Researcher: The target is emfourin, a protealysin inhibitor from an unclassified Frankia, though the sequence may be just one domain. Its binding site spans loops, strands and helices, and the binder is an antibody Fv.

Target: MRVELERSGGFAGLTLRAVLDTDQLPPDQARKTEAALNTIRWDDQPPSPKGADYYQYQLTVTDPTGRQRSTTLYEPQIPTTLRPLLHQLVARGQLSS

Starting design: VH: DVQLQESGPGLVKPSQSLSLTCSVTGYSISLGYLENWIRQFPGNKLEWMGYILNERIIKYNPSLKNRVSITRDTSKNQFFLKLNSVTAEDTARYYCTRYEGYNVYWGQGTLVTVSA VL: DIVMTQSQKFMSTSVGDRVSITCKASQNVGNRLAWYQQKPGQSPKLLIYSASNRATGVPDRFTGSGSGTDFTLTINNMKSEDLADYFCQQLYSLPETFGAGTKLELK

Co-folded model of the target and the binder:
Amino acid sequence: MRVELERSGGFAGLTLRAVLDTDQLPPDQARKTEAALNTIRWDDQPPSPKGADYYQYQLTVTDPTGRQRSTTLYEPQIPTTLRPLLHQLVARGQLSS
Amino acid sequence: DVQLQESGPGLVKPSQSLSLTCSVTGYSISLGYLENWIRQFPGNKLEWMGYILNERIIKYNPSLKNRVSITRDTSKNQFFLKLNSVTAEDTARYYCTRYEGYNVYWGQGTLVTVSA
Amino acid sequence: DIVMTQSQKFMSTSVGDRVSITCKASQNVGNRLAWYQQKPGQSPKLLIYSASNRATGVPDRFTGSGSGTDFTLTINNMKSEDLADYFCQQLYSLPETFGAGTKLELK
Repeated sequence: MRVELERSGGFAGLTLRAVLDTDQLPPDQARKTEAALNTIRWDDQPPSPKGADYYQYQLTVTDPTGRQRSTTLYEPQIPTTLRPLLHQLVARGQLSS
Repeated sequence: DVQLQESGPGLVKPSQSLSLTCSVTGYSISLGYLENWIRQFPGNKLEWMGYILNERIIKYNPSLKNRVSITRDTSKNQFFLKLNSVTAEDTARYYCTRYEGYNVYWGQGTLVTVSA
Repeated sequence: DIVMTQSQKFMSTSVGDRVSITCKASQNVGNRLAWYQQKPGQSPKLLIYSASNRATGVPDRFTGSGSGTDFTLTINNMKSEDLADYFCQQLYSLPETFGAGTKLELK
């Protein structure tokens, strides 16, 4: 599966974009990535956090059939189990203005 | 509770290198936020020196003419400033800062004097 | 480099006054401008980001306005704790640059 991140917003106004193809990961990493993605409630977009501005993380997953799912999470809404995947995506990312 | 603390020598001789450490508590620098160095000269003028997001994404102020490098050690939760070939014009209070979403955190700053 | 100009280096004011501090960019920076407060012996504190948004914990008496090249920080009902240096910063292009600051003083 193809996993895409767009992290936007923030004080400096920079957008980070990253792509990860789980087929190119070691099997253990691919399983952990899929498990982390299963913690996302893809059918339920959480509301923006009250009273504060945060980085916005948009995740898009494309399965081998080309079907896409996407969700938007703000920093406080990121599940702990998803954090390693986001760190990996950020490490692969490119910044733009 | 996020805290940044600068440390390093307060006195550096001309032509030598200035080296500073920013020690961070309350978050991990490996999360890929912008970790900056900003200095404040006598007379209060502020100058952005550069930022690091990770080892692939580092930007410097061109005014520093490649004298500057910013690095990090994620295992120690620290990031570093090195400024080469210093002169008295580099005398300033040096701050480490972090842009975390729309939050901006500043250390206390450390005074570095460049004098013979 | 984008030059940020704060034309007033010092401003004399009184408690209760409405104070306006200006900042002019040498080119269009959109809304990518921040305001800081700095008290003696302290690091800068973010007041306003994106030209008009108050940072968390900043009192309502601080408002930011403007876009493009001309920006204003307004302090309504000035209080004694508001005596400080105030700086603008553009985040439109690298290198990030700051105004030279405006110092508020009591009359």

Modeller: Numbering runs sequentially along each chain, not by an antibody scheme. Every structure and binding effect here is computed, not measured.

Researcher: The starting sequence is our working design. VH Y99 contacts target F11 and A12, and VH V104 contacts F11. What happens with Y to F at position 99 and V to I at position 104?

Modeller: Predicted binding deteriorates. Both replacements keep those contacts, but VH Y102 loses target Y54 and VL Q89 loses F11. Even conservative mutations may disturb the fit around F11.

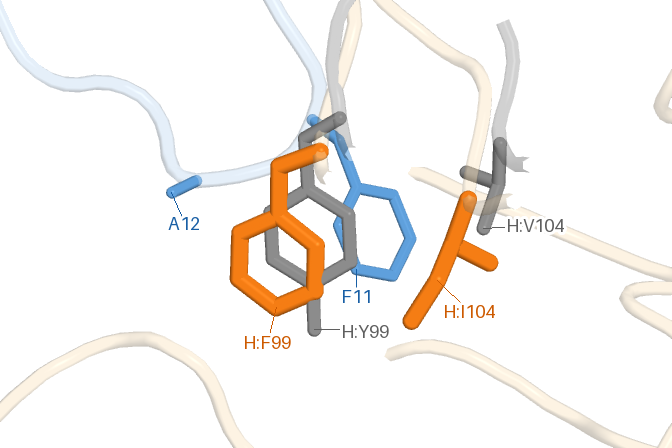
VH Y to F at 99 and V to I at 104 beside target F11 and A12, with old side chains gray, new ones orange and target residues blue. The close-ups each come from a single predicted structure, whose polar contacts are dashed; a bond that most other predictions lack is treated as absent in the text.

Researcher: VH Y102 lies against target G9 to F11, D53 and Y54. VL Y49 contacts F11 and hydrogen-bonds to D53. True or false: Y to W at VH position 102 with Y to S at VL position 49 weakens binding.

Modeller: False; predicted binding barely shifts, and the working design stays. VL S49 keeps only F11, while VH W102 forms a backbone hydrogen bond with D53, perhaps compensating.

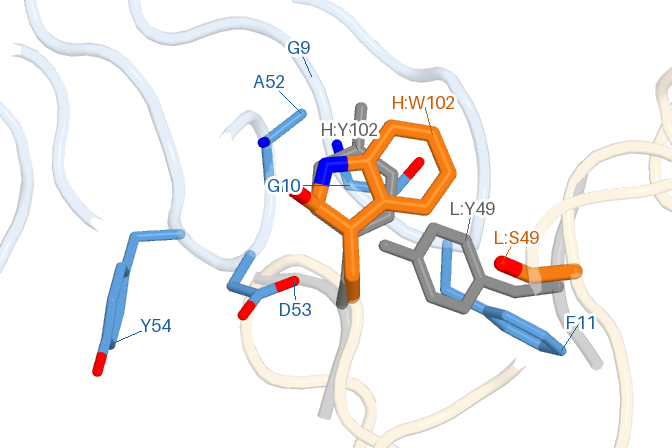
VH Y to W at 102 and VL Y to S at 49, with target G9 to F11 and A52 to Y54.

Researcher: VL R32 hydrogen-bonds to the target's A12 backbone and touches G13. What follows from R to H at position 32 plus Y to D at VL position 49, beside target F11 and D53?

Modeller: Decline, predicted to be steep. No reliable bound arrangement emerges. Histidine lacks arginine's reach, and aspartate could repel target D53.

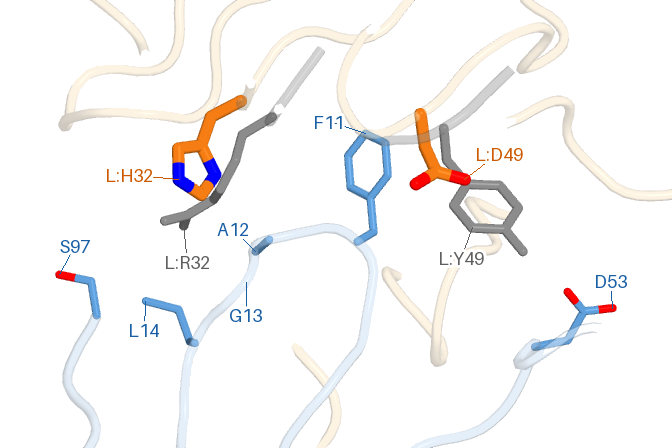
VL Y to D at 49 and R to H at 32, with target F11 to L14 and D53.

Researcher: Take R to Y at VL position 32, by target A12 and G13, and V to M at VH position 104, by F11. Affinity-enhancing or affinity-reducing?

Modeller: Expected to be reducing. Methionine still meets F11, but tyrosine only grazes A12 and G13. Losing arginine's hydrogen bond to that loop plausibly contributes.

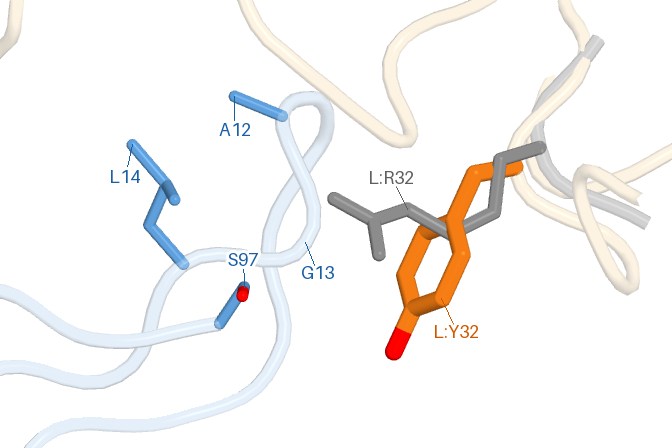
VL R to Y at 32, with target A12, G13 and L14.

Researcher: VH Y33 contacts target Y55 and hydrogen-bonds to E75; VH I57 touches L95. With Y to F at position 33 and I to Y at position 57, is binding tightened or loosened?

Modeller: Seemingly neither in the prediction, so neither mutation is kept. Phenylalanine retains Y55 but loses E75, and tyrosine still meets L95. New hydrogen bonds from VH S30 and N54 to the target may offset the loss.

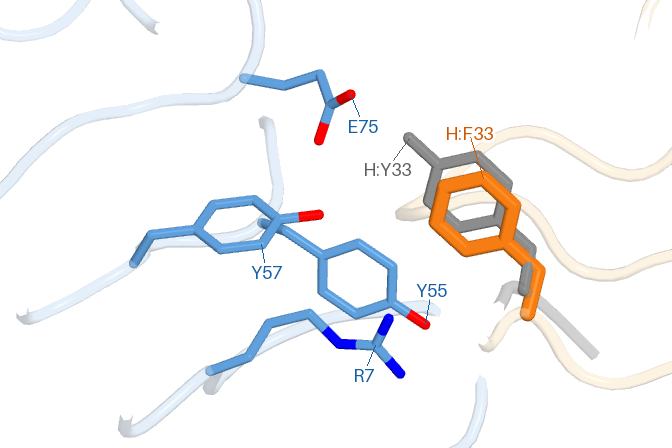
VH Y to F at 33, with target Y55 and E75.

Researcher: VH L31 rests against target H87, and VL L91 against F11 and A12. What happens with L to P at VH position 31 and L to R at VL position 91?

Modeller: Binding probably deteriorates sharply, with no dependable complex predicted. Proline could distort CDR-H1, and arginine brings charge to a hydrophobic contact.

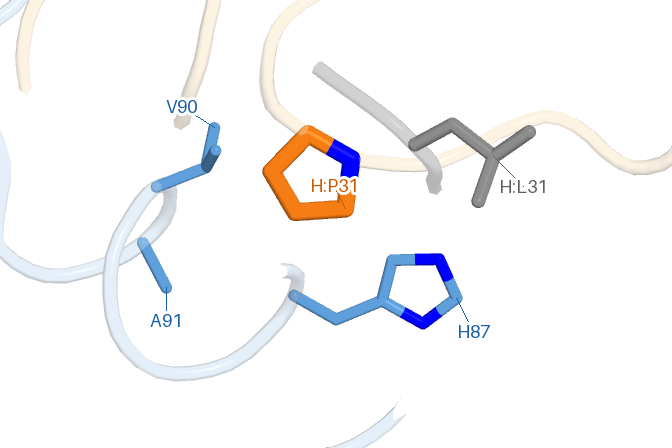
VH L to P at 31, laid onto the earlier design's pose, with target H87, V90 and A91.

Researcher: VH L34 brushes target A12 and L14, and VL Q89 contacts F11. True or false: L to G at VH position 34 with Q to L at VL position 89 weakens binding.

Modeller: True, it is predicted to be weaker. Neither replacement holds a lasting target contact, and VH L53 loses target L95. Removing the VH leucine may leave neighbouring loops less supported.

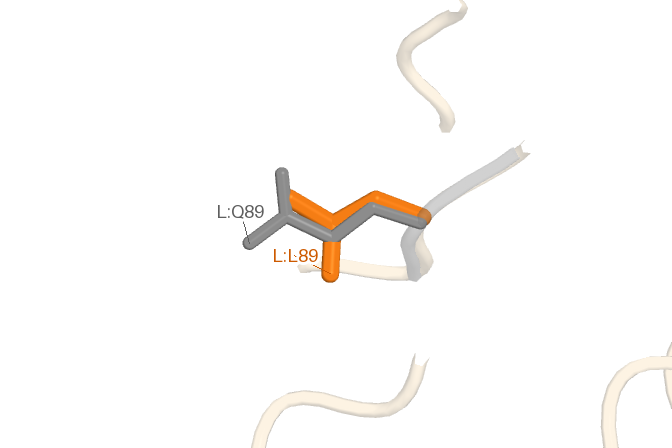
VL Q to L at 89, with the old binder laid onto the new pose and no target residue close enough to draw.

Researcher: VH E100 only skims target Y55. A verdict on E to W at position 100, together with L to E at VL position 91, against target F11 and A12?

Modeller: Decline, and a large one is predicted. The binder has no convincing placement. Burying a carboxylate beside F11 would be costly, though the bulky tryptophan could also interfere.

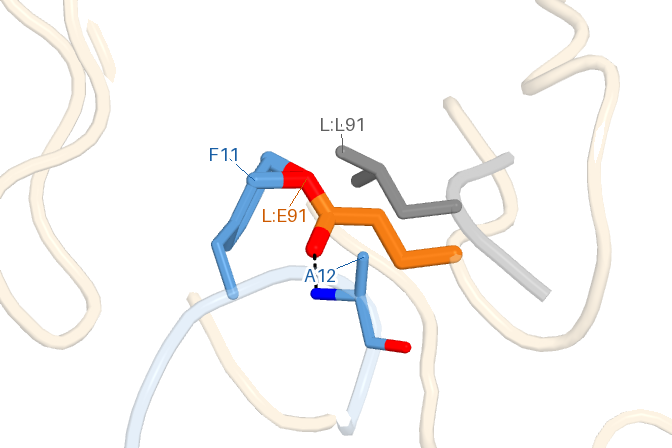
VL L to E at 91, with target F11 and A12.

Researcher: In VH, consider I to L at position 57, by target L95, and Y to D at position 102, between the target's F11 and D53 loops. Enhancing or reducing?

Modeller: Expected to be strongly reducing, with no trustworthy docking. Aspartate would remove a broad contact surface and put negative charge near target D53.

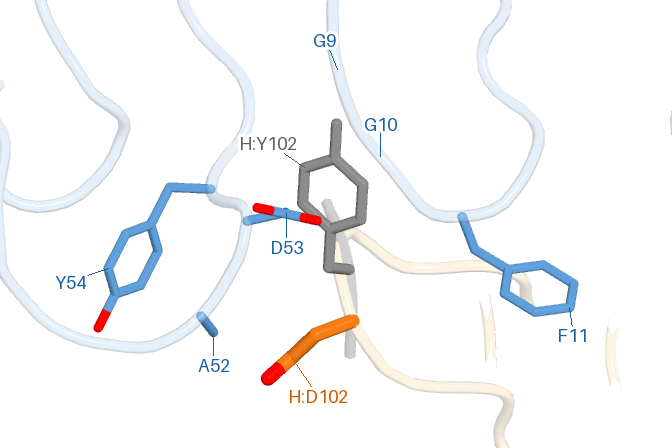
VH Y to D at 102, with target G9 to F11 and A52 to Y54.

Researcher: VH I29 has no consistent target contact, while VH Y102 hydrogen-bonds to the target's G10 backbone. With I to D at position 29 and Y to R at position 102, tightened or loosened?

Modeller: Tightened, by the look of the prediction, and this becomes the working design. VH R102 hydrogen-bonds to the target's G9 backbone and pairs backbone to backbone with D53, whose charge may suit it. The VH D29 backbone bonds to target R83, and VH S30 and L31 replace Y33 in bonding to E75. Either mutation could drive the gain.

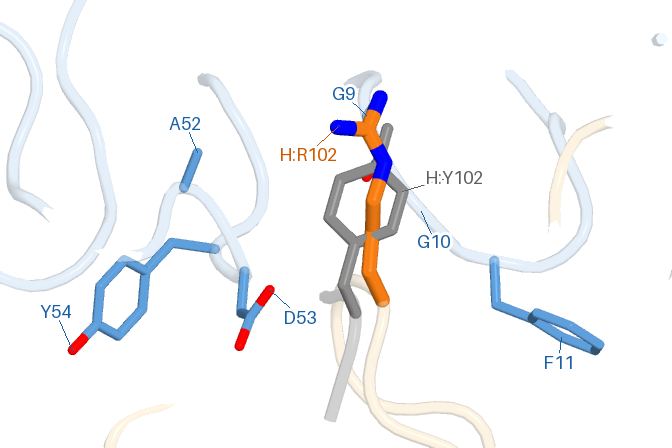
VH Y to R at 102, with target G9 to F11 and A52 to Y54.

Researcher: VH L34 lightly touches target A12, L14 and L95, and VH N54 grazes V90 and A91. What happens with L to F at position 34 and N to Q at position 54?

Modeller: Binding probably deteriorates badly, and the predicted placement is unreliable. Both side chains grow, so crowding is possible, but such faint contacts explain little.

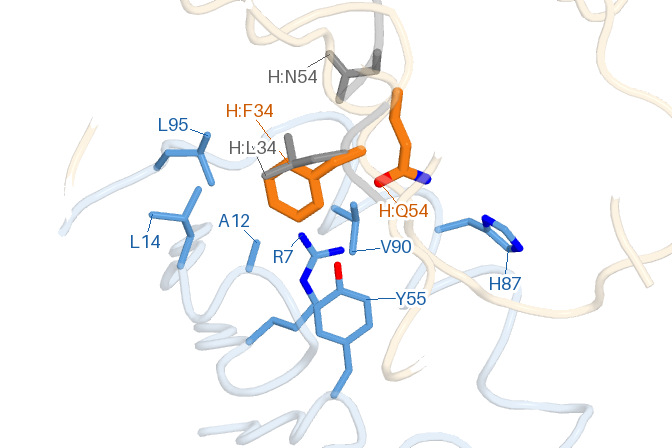
VH L to F at 34 and N to Q at 54, with target A12, L14, V90 and L95.

Researcher: VL Y49 and L91 both border target F11. True or false: Y to F at position 49 with L to G at position 91 weakens binding.

Modeller: True, it is predicted to be much weaker, with no credible complex. Position 49 accepts serine in an earlier pairing, so I suspect glycine, which strips a wall from the pocket around F11.

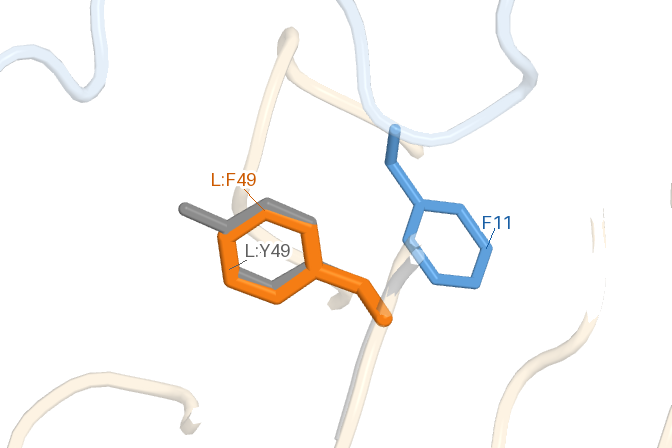
VL Y to F at 49, laid onto the earlier design's pose, with target F11.

Researcher: VH E35 makes no lasting target contact, and VH V104 touches F11. A verdict on E to K at position 35 with V to P at position 104?

Modeller: Improvement, as predicted, and both mutations join the working design. Proline keeps the F11 contact and may stiffen CDR-H3. Lysine stays clear of the target, so any contribution is presumably indirect. VH Y33 regains target Y55 and E75, while VH D29 and S30 lose their target hydrogen bonds.

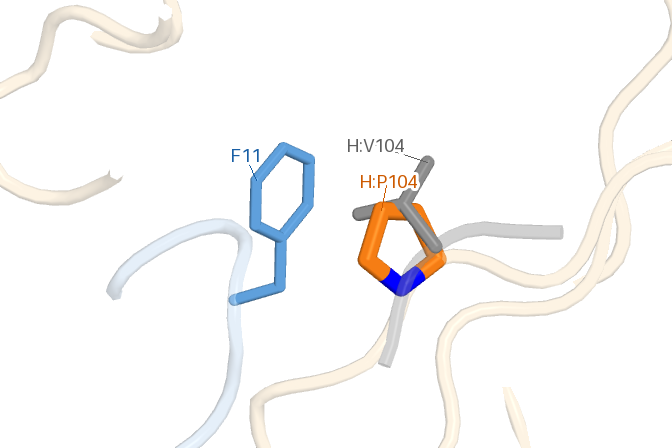
VH V to P at 104, with target F11.

Researcher: VL R32 now hydrogen-bonds to the backbone of target A12 and G13, and VL L91 contacts F11 and A12. Are R to V at position 32 and L to Y at position 91 enhancing or reducing?

Modeller: Expected to be heavily reducing. Tyrosine keeps leucine's contacts, but valine loses hold of the loop. Its side chain cannot donate hydrogen bonds, and the larger tyrosine may also crowd the site.

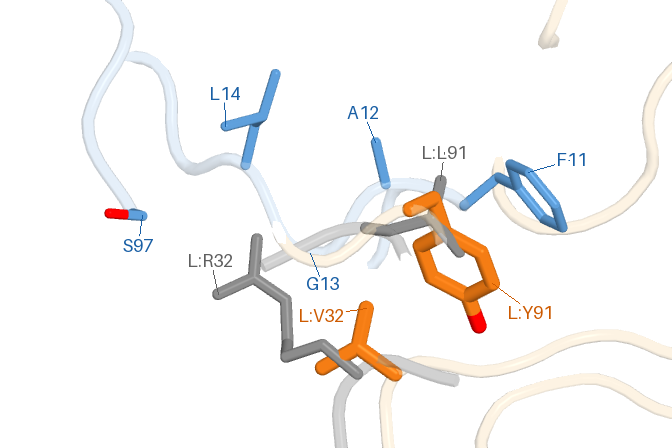
VL L to Y at 91 and R to V at 32, with target F11 to L14.

Researcher: VH Y33 meets target Y55 and E75, and VH Y99 meets F11, A12 and Y55. With Y to W at position 33 and Y to F at position 99, tightened or loosened?

Modeller: Greatly loosened, going by the prediction. Both rings keep their neighbours, but the E75 hydrogen bond goes and VH R102 loses target A52 and D53. That E75 bond is dispensable in earlier designs, so tryptophan's bulk or the missing hydroxyl at 99 seems likelier to matter.

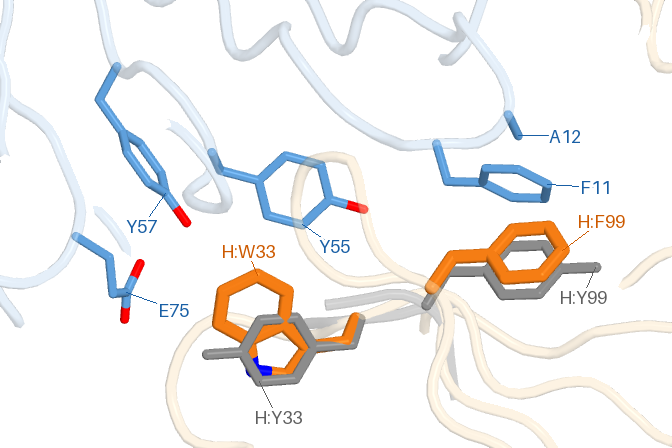
VH Y to F at 99 and Y to W at 33, with target F11, A12, Y55 and E75.

Researcher: VH R56 hydrogen-bonds to the target backbone from A91 to G93, and VH R102 to that of A52 and D53. What happens with R to G at position 56 and R to H at position 102?

Modeller: Predicted binding deteriorates severely. Glycine makes no stable contact, and histidine touches D53 and Y54 without those hydrogen bonds. Separate anchors appear to go together.

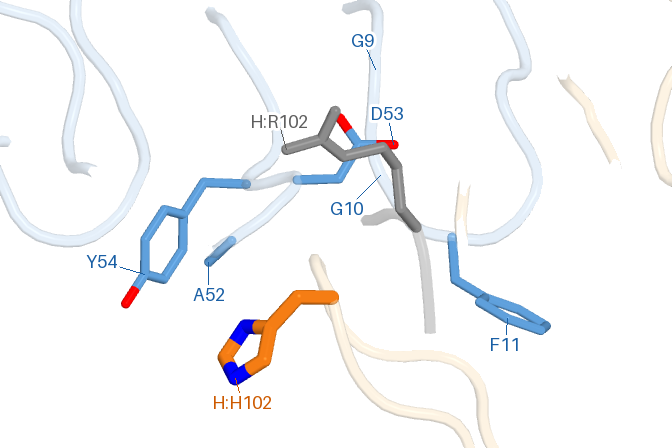
VH R to H at 102, with target G9 to F11 and A52 to Y54.

Researcher: VH L31 contacts target E75, L86 and H87, and its backbone bonds to R7. VH P104 touches F11. True or false: L to I at position 31 with P to V at position 104 weakens binding.

Modeller: True, it is modelled as weaker. Valine still meets F11, but isoleucine keeps only H87, perhaps because it branches closer to the backbone. Losing proline's rigidity could also count.

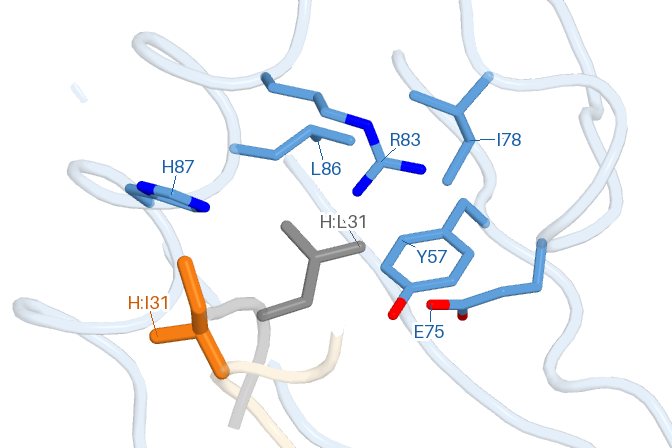
VH L to I at 31, with target E75, L86 and H87.

Researcher: VH G101 pairs backbone to backbone with target F11, and VL R32 bonds to A12 and G13. A verdict on G to A at VH position 101 with R to K at VL position 32?

Modeller: Decline, predicted to be large. Alanine keeps the backbone bond and adds contact with target Y54 and Y55, which may be crowding. Lysine bonds only to G13, suggesting that charge alone cannot replace arginine's forked tip.

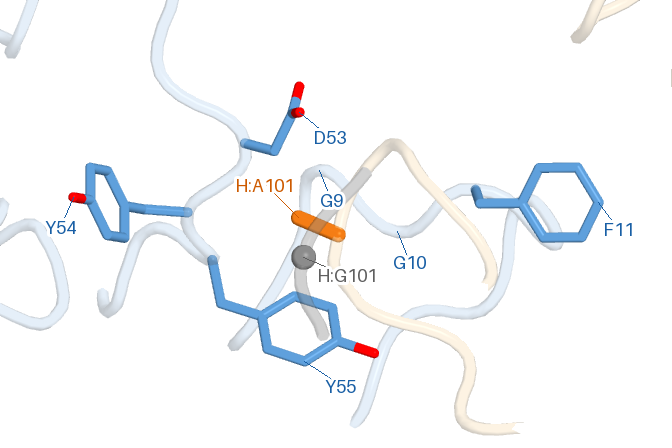
VH G to A at 101, with target F11, Y54 and Y55.

Researcher: Which design is best overall?

Modeller: The working design, with VH mutations I to D at position 29, E to K at 35, Y to R at 102 and V to P at 104. It is predicted to bind far better than the start, with a confidently modelled interface.

Final design: VH: DVQLQESGPGLVKPSQSLSLTCSVTGYSDSLGYLKNWIRQFPGNKLEWMGYILNERIIKYNPSLKNRVSITRDTSKNQFFLKLNSVTAEDTARYYCTRYEGRNPYWGQGTLVTVSA VL: DIVMTQSQKFMSTSVGDRVSITCKASQNVGNRLAWYQQKPGQSPKLLIYSASNRATGVPDRFTGSGSGTDFTLTINNMKSEDLADYFCQQLYSLPETFGAGTKLELK

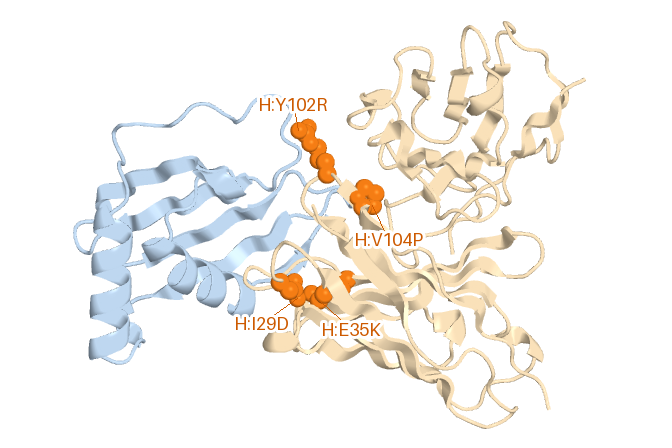
The final complex, with the target pale blue, the binder pale orange and side chains that differ from the start as orange spheres.

Researcher: What does this target want from a binder?

Modeller: The predictions favor a snug, uncharged pocket around target F11, lined by VH Y99 and P104 and VL A34, L46, Y49 and L91, with VH G101 bonding to its backbone. They favor arginines reaching exposed target backbone: VL R32 at A12 and G13, VH R56 at A91 to G93, and VH R102 at A52 and D53. Leucine suits VH 31, against target L86 and H87, and tyrosine or phenylalanine suits VH 33, against Y55.

They disfavor acidic side chains near target D53, charge or size changes at VL 91, replacing VL R32, and losing the hydroxyl of VH Y99. Because every mutation comes paired with another, each single-position preference remains an inference.